# Fitting a minibinder to a response regulator receiver domain

The surface this binder covers is made of helices and neighbouring loops, with nonpolar side chains lying among polar and charged ones. It belongs to a response regulator receiver domain-containing protein from Ohtaekwangia koreensis.

Target sequence: MNQSTRHSFGNKLNEYSLHTRPMDHKKKILIADDDEDVLLLLRKILHDNGFEVQCLRNANTIVDGMSEWPDLFILNKEMAVIDGIAICKYPKLHKVASNIPIVMISGVDCQQKAKAAGVDCFIEKPLDTTKLLEAINHCLFVPH

The binder has 72 residues and meets the target with its second and third helices.

Starting binder: SLQEEVEEEIEARVEEALERGTSEERAFRKLFKALFSYAKEVANIPGVDKDRLDEAFDEAFDELRRRLERRR

Modelled complex:
Amino acid sequence: MNQSTRHSFGNKLNEYSLHTRPMDHKKKILIADDDEDVLLLLRKILHDNGFEVQCLRNANTIVDGMSEWPDLFILNKEMAVIDGIAICKYPKLHKVASNIPIVMISGVDCQQKAKAAGVDCFIEKPLDTTKLLEAINHCLFVPH
Amino acid sequence: SLQEEVEEEIEARVEEALERGTSEERAFRKLFKALFSYAKEVANIPGVDKDRLDEAFDEAFDELRRRLERRR
């Protein structure tokens, strides 16, 4: 009985994505990271896994007020101007966005500080695609 | 010191964001934009510790929220 450990990579996420989501509605993920190469990689990965993706190189659009909020944020902690910890506090204050799960990616272990700021899932770099997809699936489809 | 001057400038932006009658969301937006602009000004100044700057920004947002809650 080792099914949960044998293929924890994309198999479970793909199955979950197919069975639990409406066929006409893709979940929208917003990624904020000032590293263009990371944005291109993540856009490709998430698009191939059935998500609609929006990429931002900084948080100005989030703070300016979006006409359409995502279903999940991916925020890089290490950003040049204002870091991800400070940025995630804004959605927590916004009436509409406060319930949107936040996944934070970081090159250092700041999980406790991220949790205190309202981050729902924390992933330490280097980025593991399987762990990223598992975190996204958990945040989107498993109740708080 | 330079670090102290940076922290004083951050506090000034918190004060500027606390306009009377401003919603919590609008005050936060104003502070964010002010700090974003300030961060770009100081990004390349030798002696500015990026980690300390990030911590000061984080505290500024928390202080803004606390002050708005008290004003109610």

All structures and binding outcomes here are computed estimates, and none has been measured. Each mutant is built on, and compared with, the baseline, meaning the best design so far.

## Mutant 1

Q: Binder arginine 29, in helix 2, touches target Val63 and hydrogen bonds to its backbone. Aspartate 58, in helix 3, forms a salt bridge with target Lys89. Is a mutant changing arginine 29 to aspartate and aspartate 58 to glutamate likely to gain or lose affinity?

A: It is predicted to gain, and becomes the baseline. Asp29 hydrogen bonds to target Tyr90 and His94, while the longer Glu58 lies against target Ala86 and Lys89 and pairs with Lys113. Either replacement could be responsible.

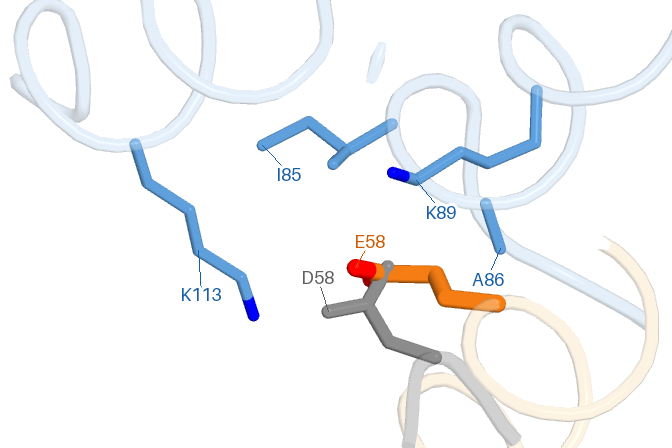
Aspartate 58 to glutamate, old side chain gray and new orange, with target Ile85, Ala86, Lys89 and Lys113 in blue. In every panel, a dashed line is a polar contact in that particular model; a bond that most other predictions lack is treated as absent in the text.

## Mutant 2

Q: Binder Glu58 pairs with target Lys113 but also sits near the like-charged Asp83. Would you label glutamate 58 to leucine a gain, a loss or neutral?

A: A large predicted loss, with no dependable placement on the target. Leucine cannot form the salt bridge, which probably matters more than any relief from repulsion.

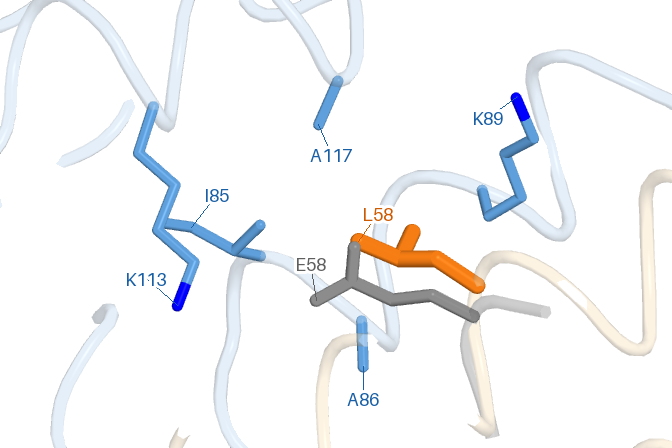
Glutamate 58 to leucine, beside target Ile85, Ala86, Lys89 and Lys113.

## Mutant 3

Q: Binder Phe61, in helix 3, rests on target Lys89, Tyr90 and Leu93. What is changing phenylalanine 61 to alanine likely to do to binding?

A: Diminish it, the prediction says, and the binder's position becomes uncertain. A methyl group presumably cannot cover the surface that the ring buries.

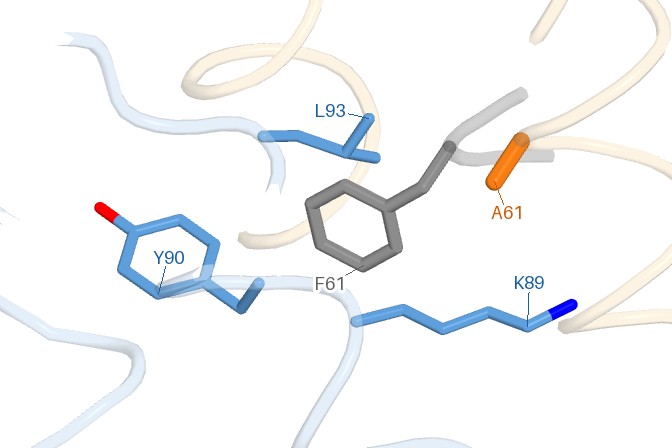
Phenylalanine 61 to alanine, facing target Lys89, Tyr90 and Leu93.

## Mutant 4

Q: Binder Phe57, in helix 3, leans on target Ile82. Is affinity likely to rise or fall on changing phenylalanine 57 to asparagine?

A: It is expected to fall. Asn57 only grazes target Val81 and Ile82, suggesting that a small polar amide is a poor partner for this greasy loop.

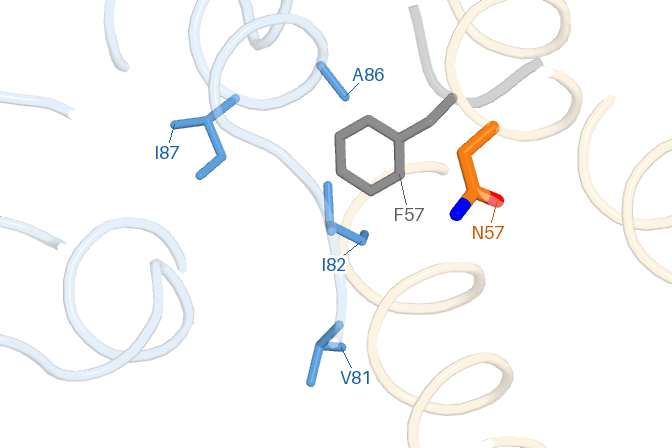
Phenylalanine 57 to asparagine, near target Val81, Ile82, Ala86 and Ile87.

## Mutant 5

Q: Binder Phe32, in helix 2, nestles among target Ala59, Asn60, Ile62, Val63, Ile87 and Tyr90. Binder Lys50, in helix 3, touches target Ala80 and hydrogen bonds to the Met79 backbone. Is phenylalanine 32 to leucine with lysine 50 to tyrosine a gain, a loss or neutral?

A: A large computed loss, with no reliable binding arrangement. Reduced packing, the loss of lysine's amine, or both could explain it.

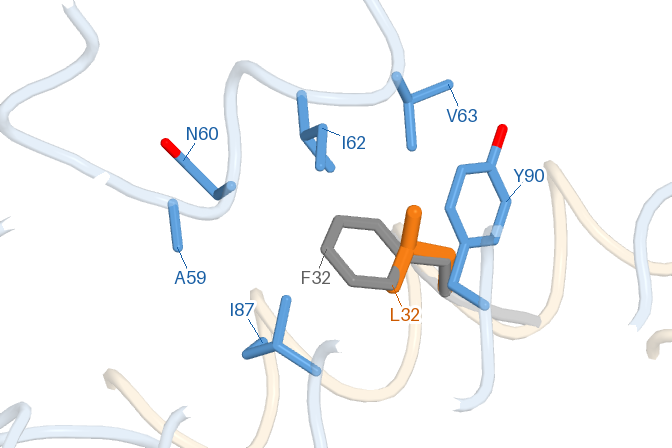
Phenylalanine 32 to leucine, overlaid on the earlier design's pose, among target Ala59, Val63, Ile87 and Tyr90.

## Mutant 6

Q: Binder Glu25, in helix 2, touches target His94. What is the likely effect of glutamate 25 to aspartate?

A: Predicted binding improves, and this becomes the baseline. Asp25 keeps target His94, touches Lys95 and hydrogen bonds to its backbone, while binder Phe57 picks up target Ile87. The shorter acid seems to fit the loop better.

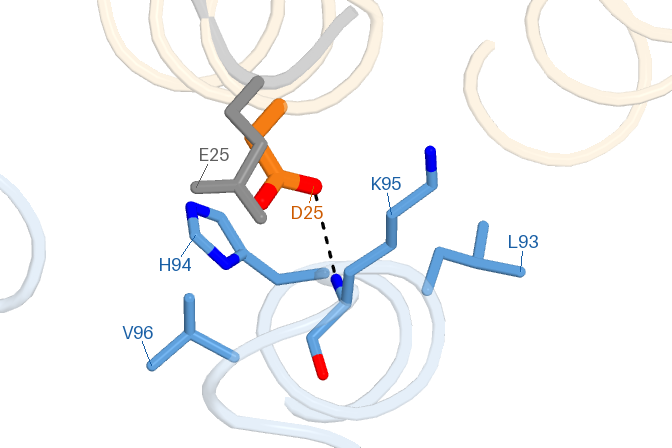
Glutamate 25 to aspartate, alongside target Leu93, His94, Lys95 and Val96.

## Mutant 7

Q: Binder Lys50 still meets target Ala80 and the Met79 backbone. With lysine 50 to tyrosine alone, is the binder likely to gain or lose affinity?

A: It is predicted to lose a great deal, and cannot be placed with confidence. A rigid phenol probably cannot reach the backbone as lysine's flexible amine does. This replacement could account for mutant 5, leaving the effect of Leu32 unknown.

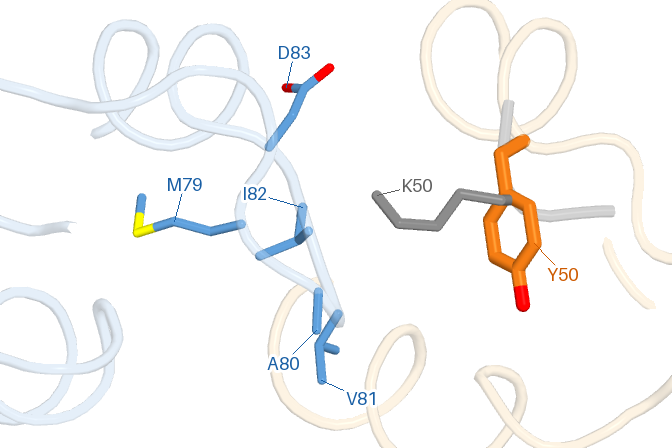
Lysine 50 to tyrosine, by the target loop from Met79 to Asp83.

## Mutant 8

Q: Binder Asp62, in helix 3, forms a salt bridge with target Lys89. Does aspartate 62 to threonine count as a gain, a loss or neutral?

A: A modelled loss. Thr62 merely brushes target Leu93, and the missing charge pair is the likeliest cause.

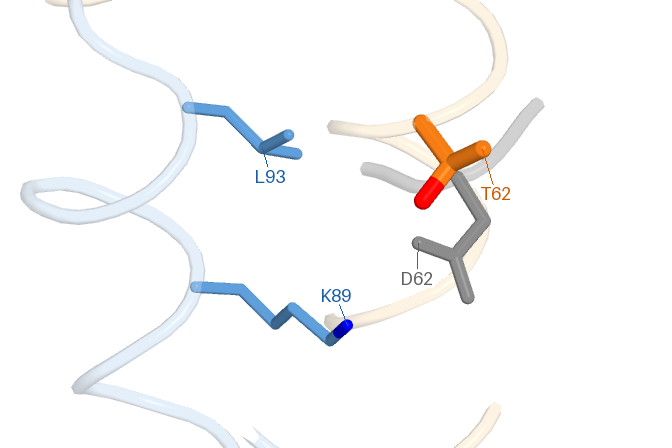
Aspartate 62 to threonine, with target Lys89 and Leu93.

## Mutant 9

Q: In binder helix 3, Leu53 touches target Ile82, and Phe57 touches target Ile82, Ala86 and Ile87. What are leucine 53 to proline and phenylalanine 57 to tyrosine likely to do together?

A: Sharply diminish predicted binding, leaving no trustworthy pose. Proline may disrupt the helix, and tyrosine may push a hydroxyl into nonpolar surroundings, but their effects cannot be separated.

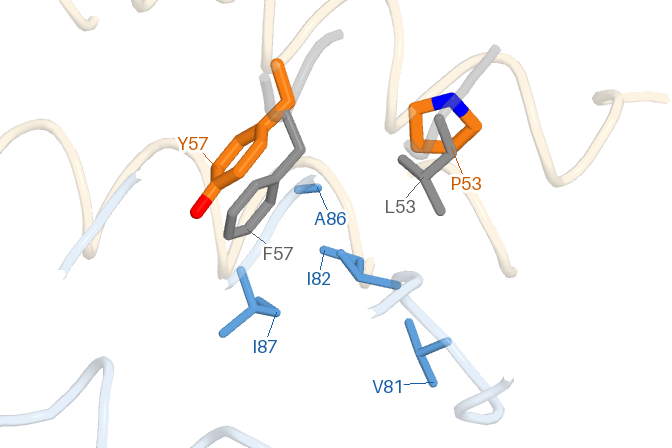
Leucine 53 to proline and phenylalanine 57 to tyrosine, near target Val81, Ile82, Ala86 and Ile87.

## Mutant 10

Q: Binder Phe28, in helix 2, lies against target Tyr90 and Leu93. Is phenylalanine 28 to alanine likely to raise or lower affinity?

A: It raises predicted affinity and joins the baseline. Ala28 keeps both partners. Elsewhere, binder Ala39 meets target Val81, binder Glu58 meets target Ile85, and binder Lys50 adds a hydrogen bond to the target Ala80 backbone, though some other contacts disappear. Removing the ring may let the helices settle more favorably.

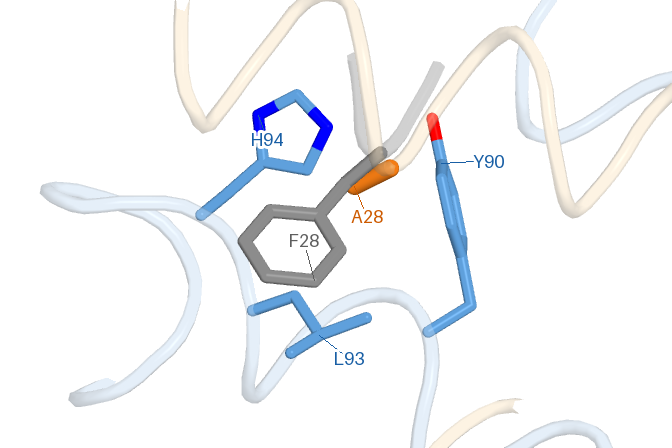
Phenylalanine 28 to alanine, opposite target Tyr90, Leu93 and His94.

## Mutant 11

Q: Binder Lys50 now hydrogen bonds to the backbones of target Met79 and Ala80. On this baseline, is lysine 50 to tyrosine a gain, a loss or neutral?

A: A predicted loss, though milder than before. Tyr50 makes no lasting contact, and binder Asp54 loses its hydrogen bond to the target Asp83 backbone. Lysine appears to fasten this end of the interface.

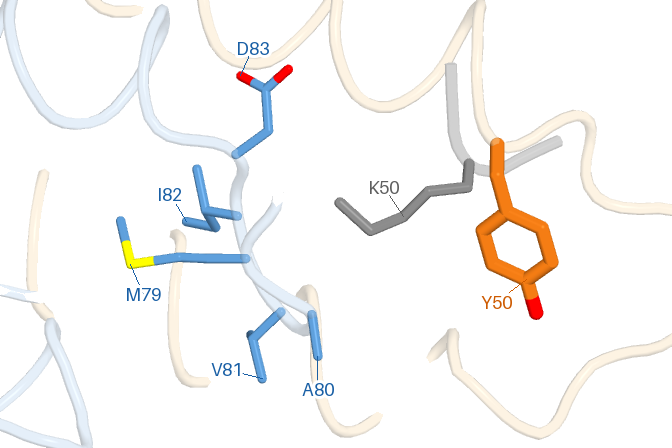
Lysine 50 to tyrosine, with target Met79, Ala80, Val81, Ile82 and Asp83.

## Mutant 12

Q: Binder Ala39, in helix 2, touches target Val81. What is alanine 39 to serine likely to do to binding?

A: Next to nothing, by the prediction, so the baseline stays. Ser39 keeps the contact and adds a hydrogen bond to the Val81 backbone, which perhaps only repays the cost of taking its hydroxyl out of water.

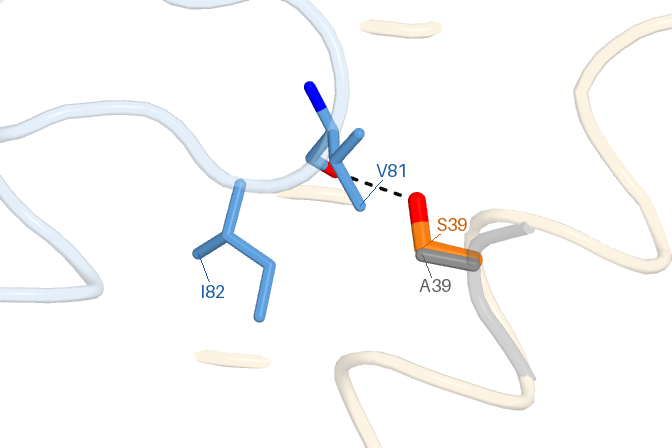
Alanine 39 to serine, next to target Val81 and Ile82.

## Mutant 13

Q: Binder Ala28 touches target Tyr90 and Leu93, and binder Phe32 touches target Asn60, Val63 and Tyr90. Is a mutant changing alanine 28 to valine and phenylalanine 32 to methionine likely to gain or lose affinity?

A: Neither; computed affinity roughly holds, and the pair is not kept. Val28 retains the same partners, while Met32 meets target Ala59, Val63, Ile87 and Tyr90. These nonpolar replacements seem tolerated together, although one could be offsetting the other.

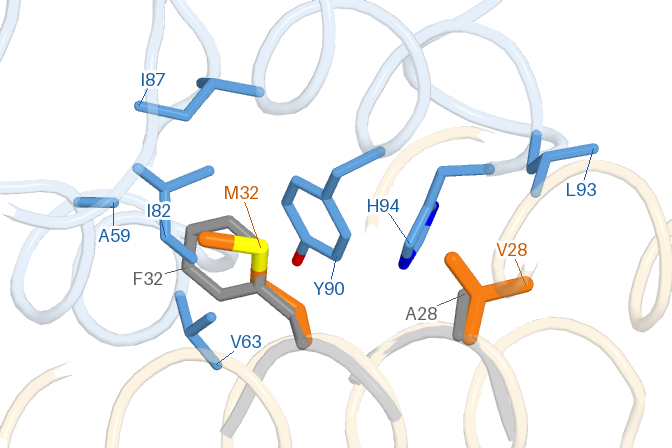
Alanine 28 to valine and phenylalanine 32 to methionine, among target Ala59, Val63, Ile87, Tyr90 and Leu93.

## Mutant 14

Q: Binder Glu8, in helix 1, has no persistent contact with the target. Would you call glutamate 8 to alanine a gain, a loss or neutral?

A: Neutral in the model, and the baseline is unchanged. Ala8 finds no partner either, probably because it lies away from the interface.

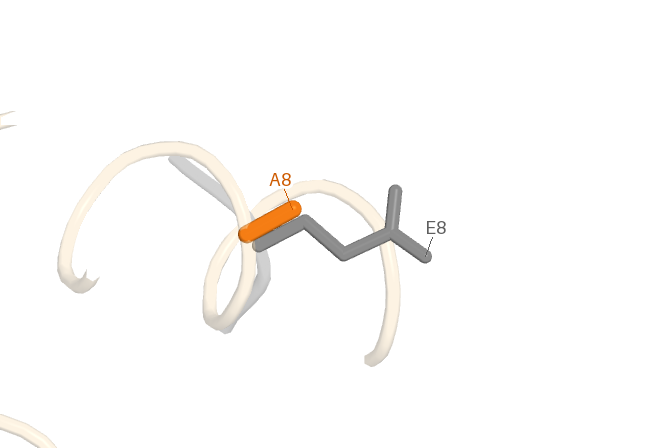
Glutamate 8 to alanine, with no target residue near enough to draw.

## Mutant 15

Q: Binder Asp29 touches target Val63 and hydrogen bonds to Tyr90 and His94. How is aspartate 29 to leucine likely to affect binding?

A: It is expected to weaken it greatly, and no convincing pose emerges. Leucine has a similar branched shape but its side chain accepts no hydrogen bonds, suggesting that those bonds matter.

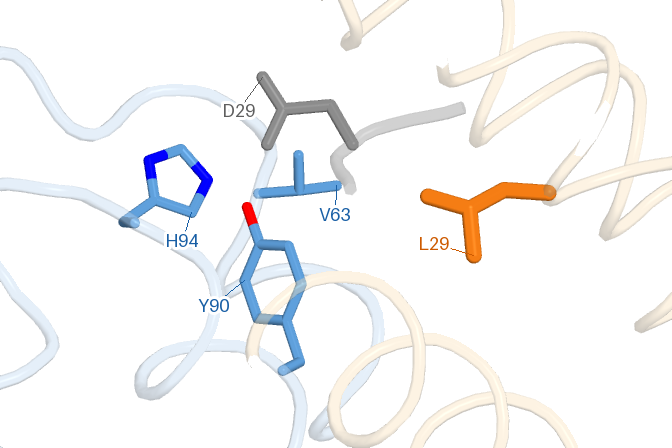
Aspartate 29 to leucine, overlaid on the earlier design's pose, with target Val63, Tyr90 and His94.

## Mutant 16

Q: Binder Glu24, in helix 2, makes no consistent target contact in the baseline. Is affinity likely to rise or fall with glutamate 24 to aspartate?

A: It is predicted to stay about level, so Glu24 remains. Asp24 keeps the charge and is just as unengaged, so the target presumably sees little difference.

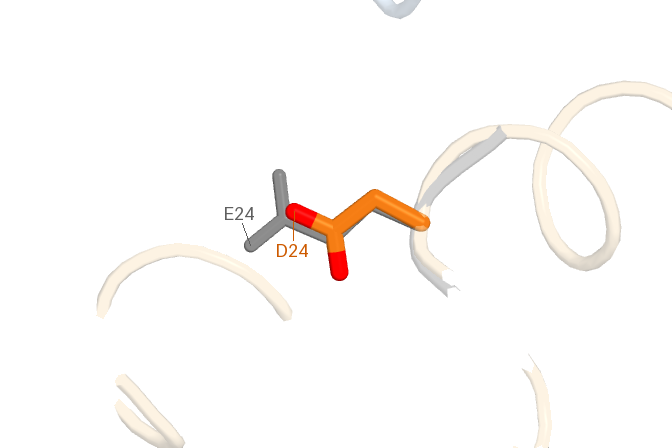
Glutamate 24 to aspartate, with no target residue within drawing range.

## Mutant 17

Q: Binder Asp62 lies against target Lys89 and pairs with its charge. Which label suits aspartate 62 to tyrosine: gain, loss or neutral?

A: Loss, and a large one in the prediction. Tyr62 has no stable partner, and hydrogen bonds from binder Asp29 to target His94 and from binder Lys50 to target Ala80 also vanish. Beyond removing the salt bridge, the bulky ring may shift how the binder sits.

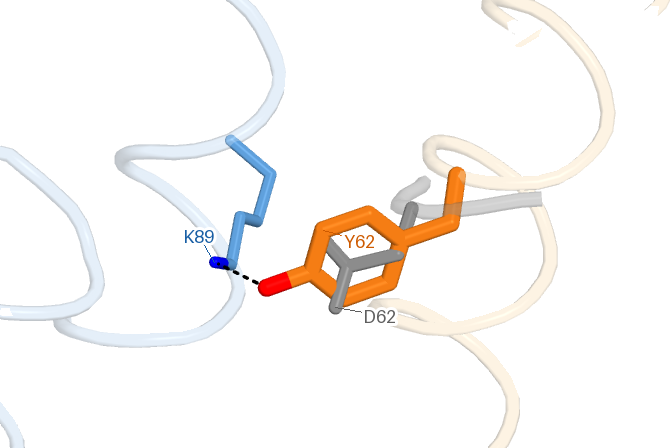
Aspartate 62 to tyrosine, beside target Lys89.

## Mutant 18

Q: Binder Ala28 sits against target Tyr90 and Leu93. What is alanine 28 to asparagine likely to do to binding?

A: Greatly diminish it, in the model. Asn28 keeps both partners and hydrogen bonds to the Tyr90 backbone, and binder Lys33 pairs with target Asp64. Yet the contacts with target Val81, Ala80 and Ile85 gained in mutant 10 disappear. Accommodating the amide may spoil the fit farther along.

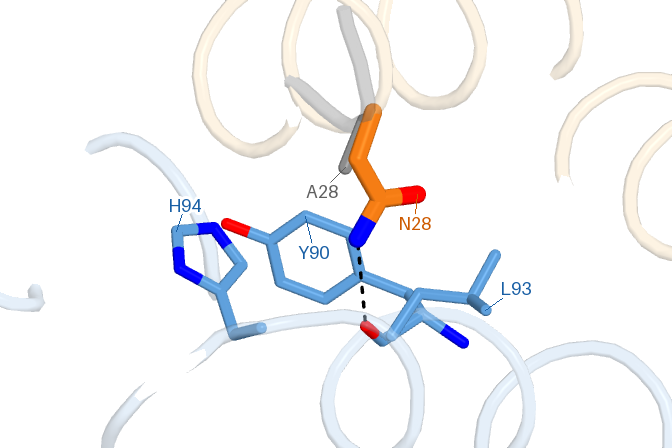
Alanine 28 to asparagine, facing target Tyr90, Leu93 and His94.

## What this target wants

The best design is mutant 10, predicted to bind far better than the start. It carries glutamate 25 to aspartate, phenylalanine 28 to alanine, arginine 29 to aspartate and aspartate 58 to glutamate.

Final binder: SLQEEVEEEIEARVEEALERGTSEDRAADKLFKALFSYAKEVANIPGVDKDRLDEAFEEAFDELRRRLERRR

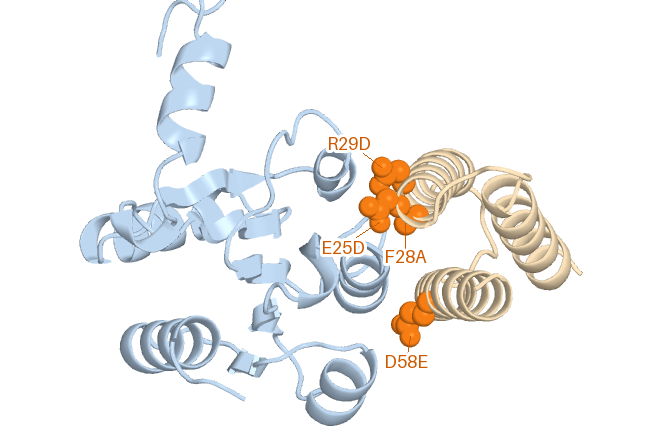
The final complex, with the target pale blue, the binder pale orange and side chains that differ from the start as orange spheres.

The predictions favor large nonpolar side chains at binder position 57, against target Ile82, and position 61, against target Lys89, Tyr90 and Leu93. Binder position 28 does best small and nonpolar. Position 32 takes phenylalanine, or methionine when paired with Val28. Binder Phe36 also covers target Val81 and Ile82, but is untested.

Around that core, the predictions favor short acids at binder positions 25 and 29, serving target Tyr90, His94 and the Lys95 backbone. They also favor binder Glu58 and Asp62 opposite target Lys113 and Lys89, and binder Lys50 at the backbone of target Met79 and Ala80.

They argue against removing the charges at binder positions 29, 50, 58 and 62, shrinking Phe61, or placing asparagine at 28 or 57. Proline within helix 3 is suspect, though never tried alone. An added hydrogen bond does not guarantee better predicted binding, so judge each replacement by the fit of the whole interface.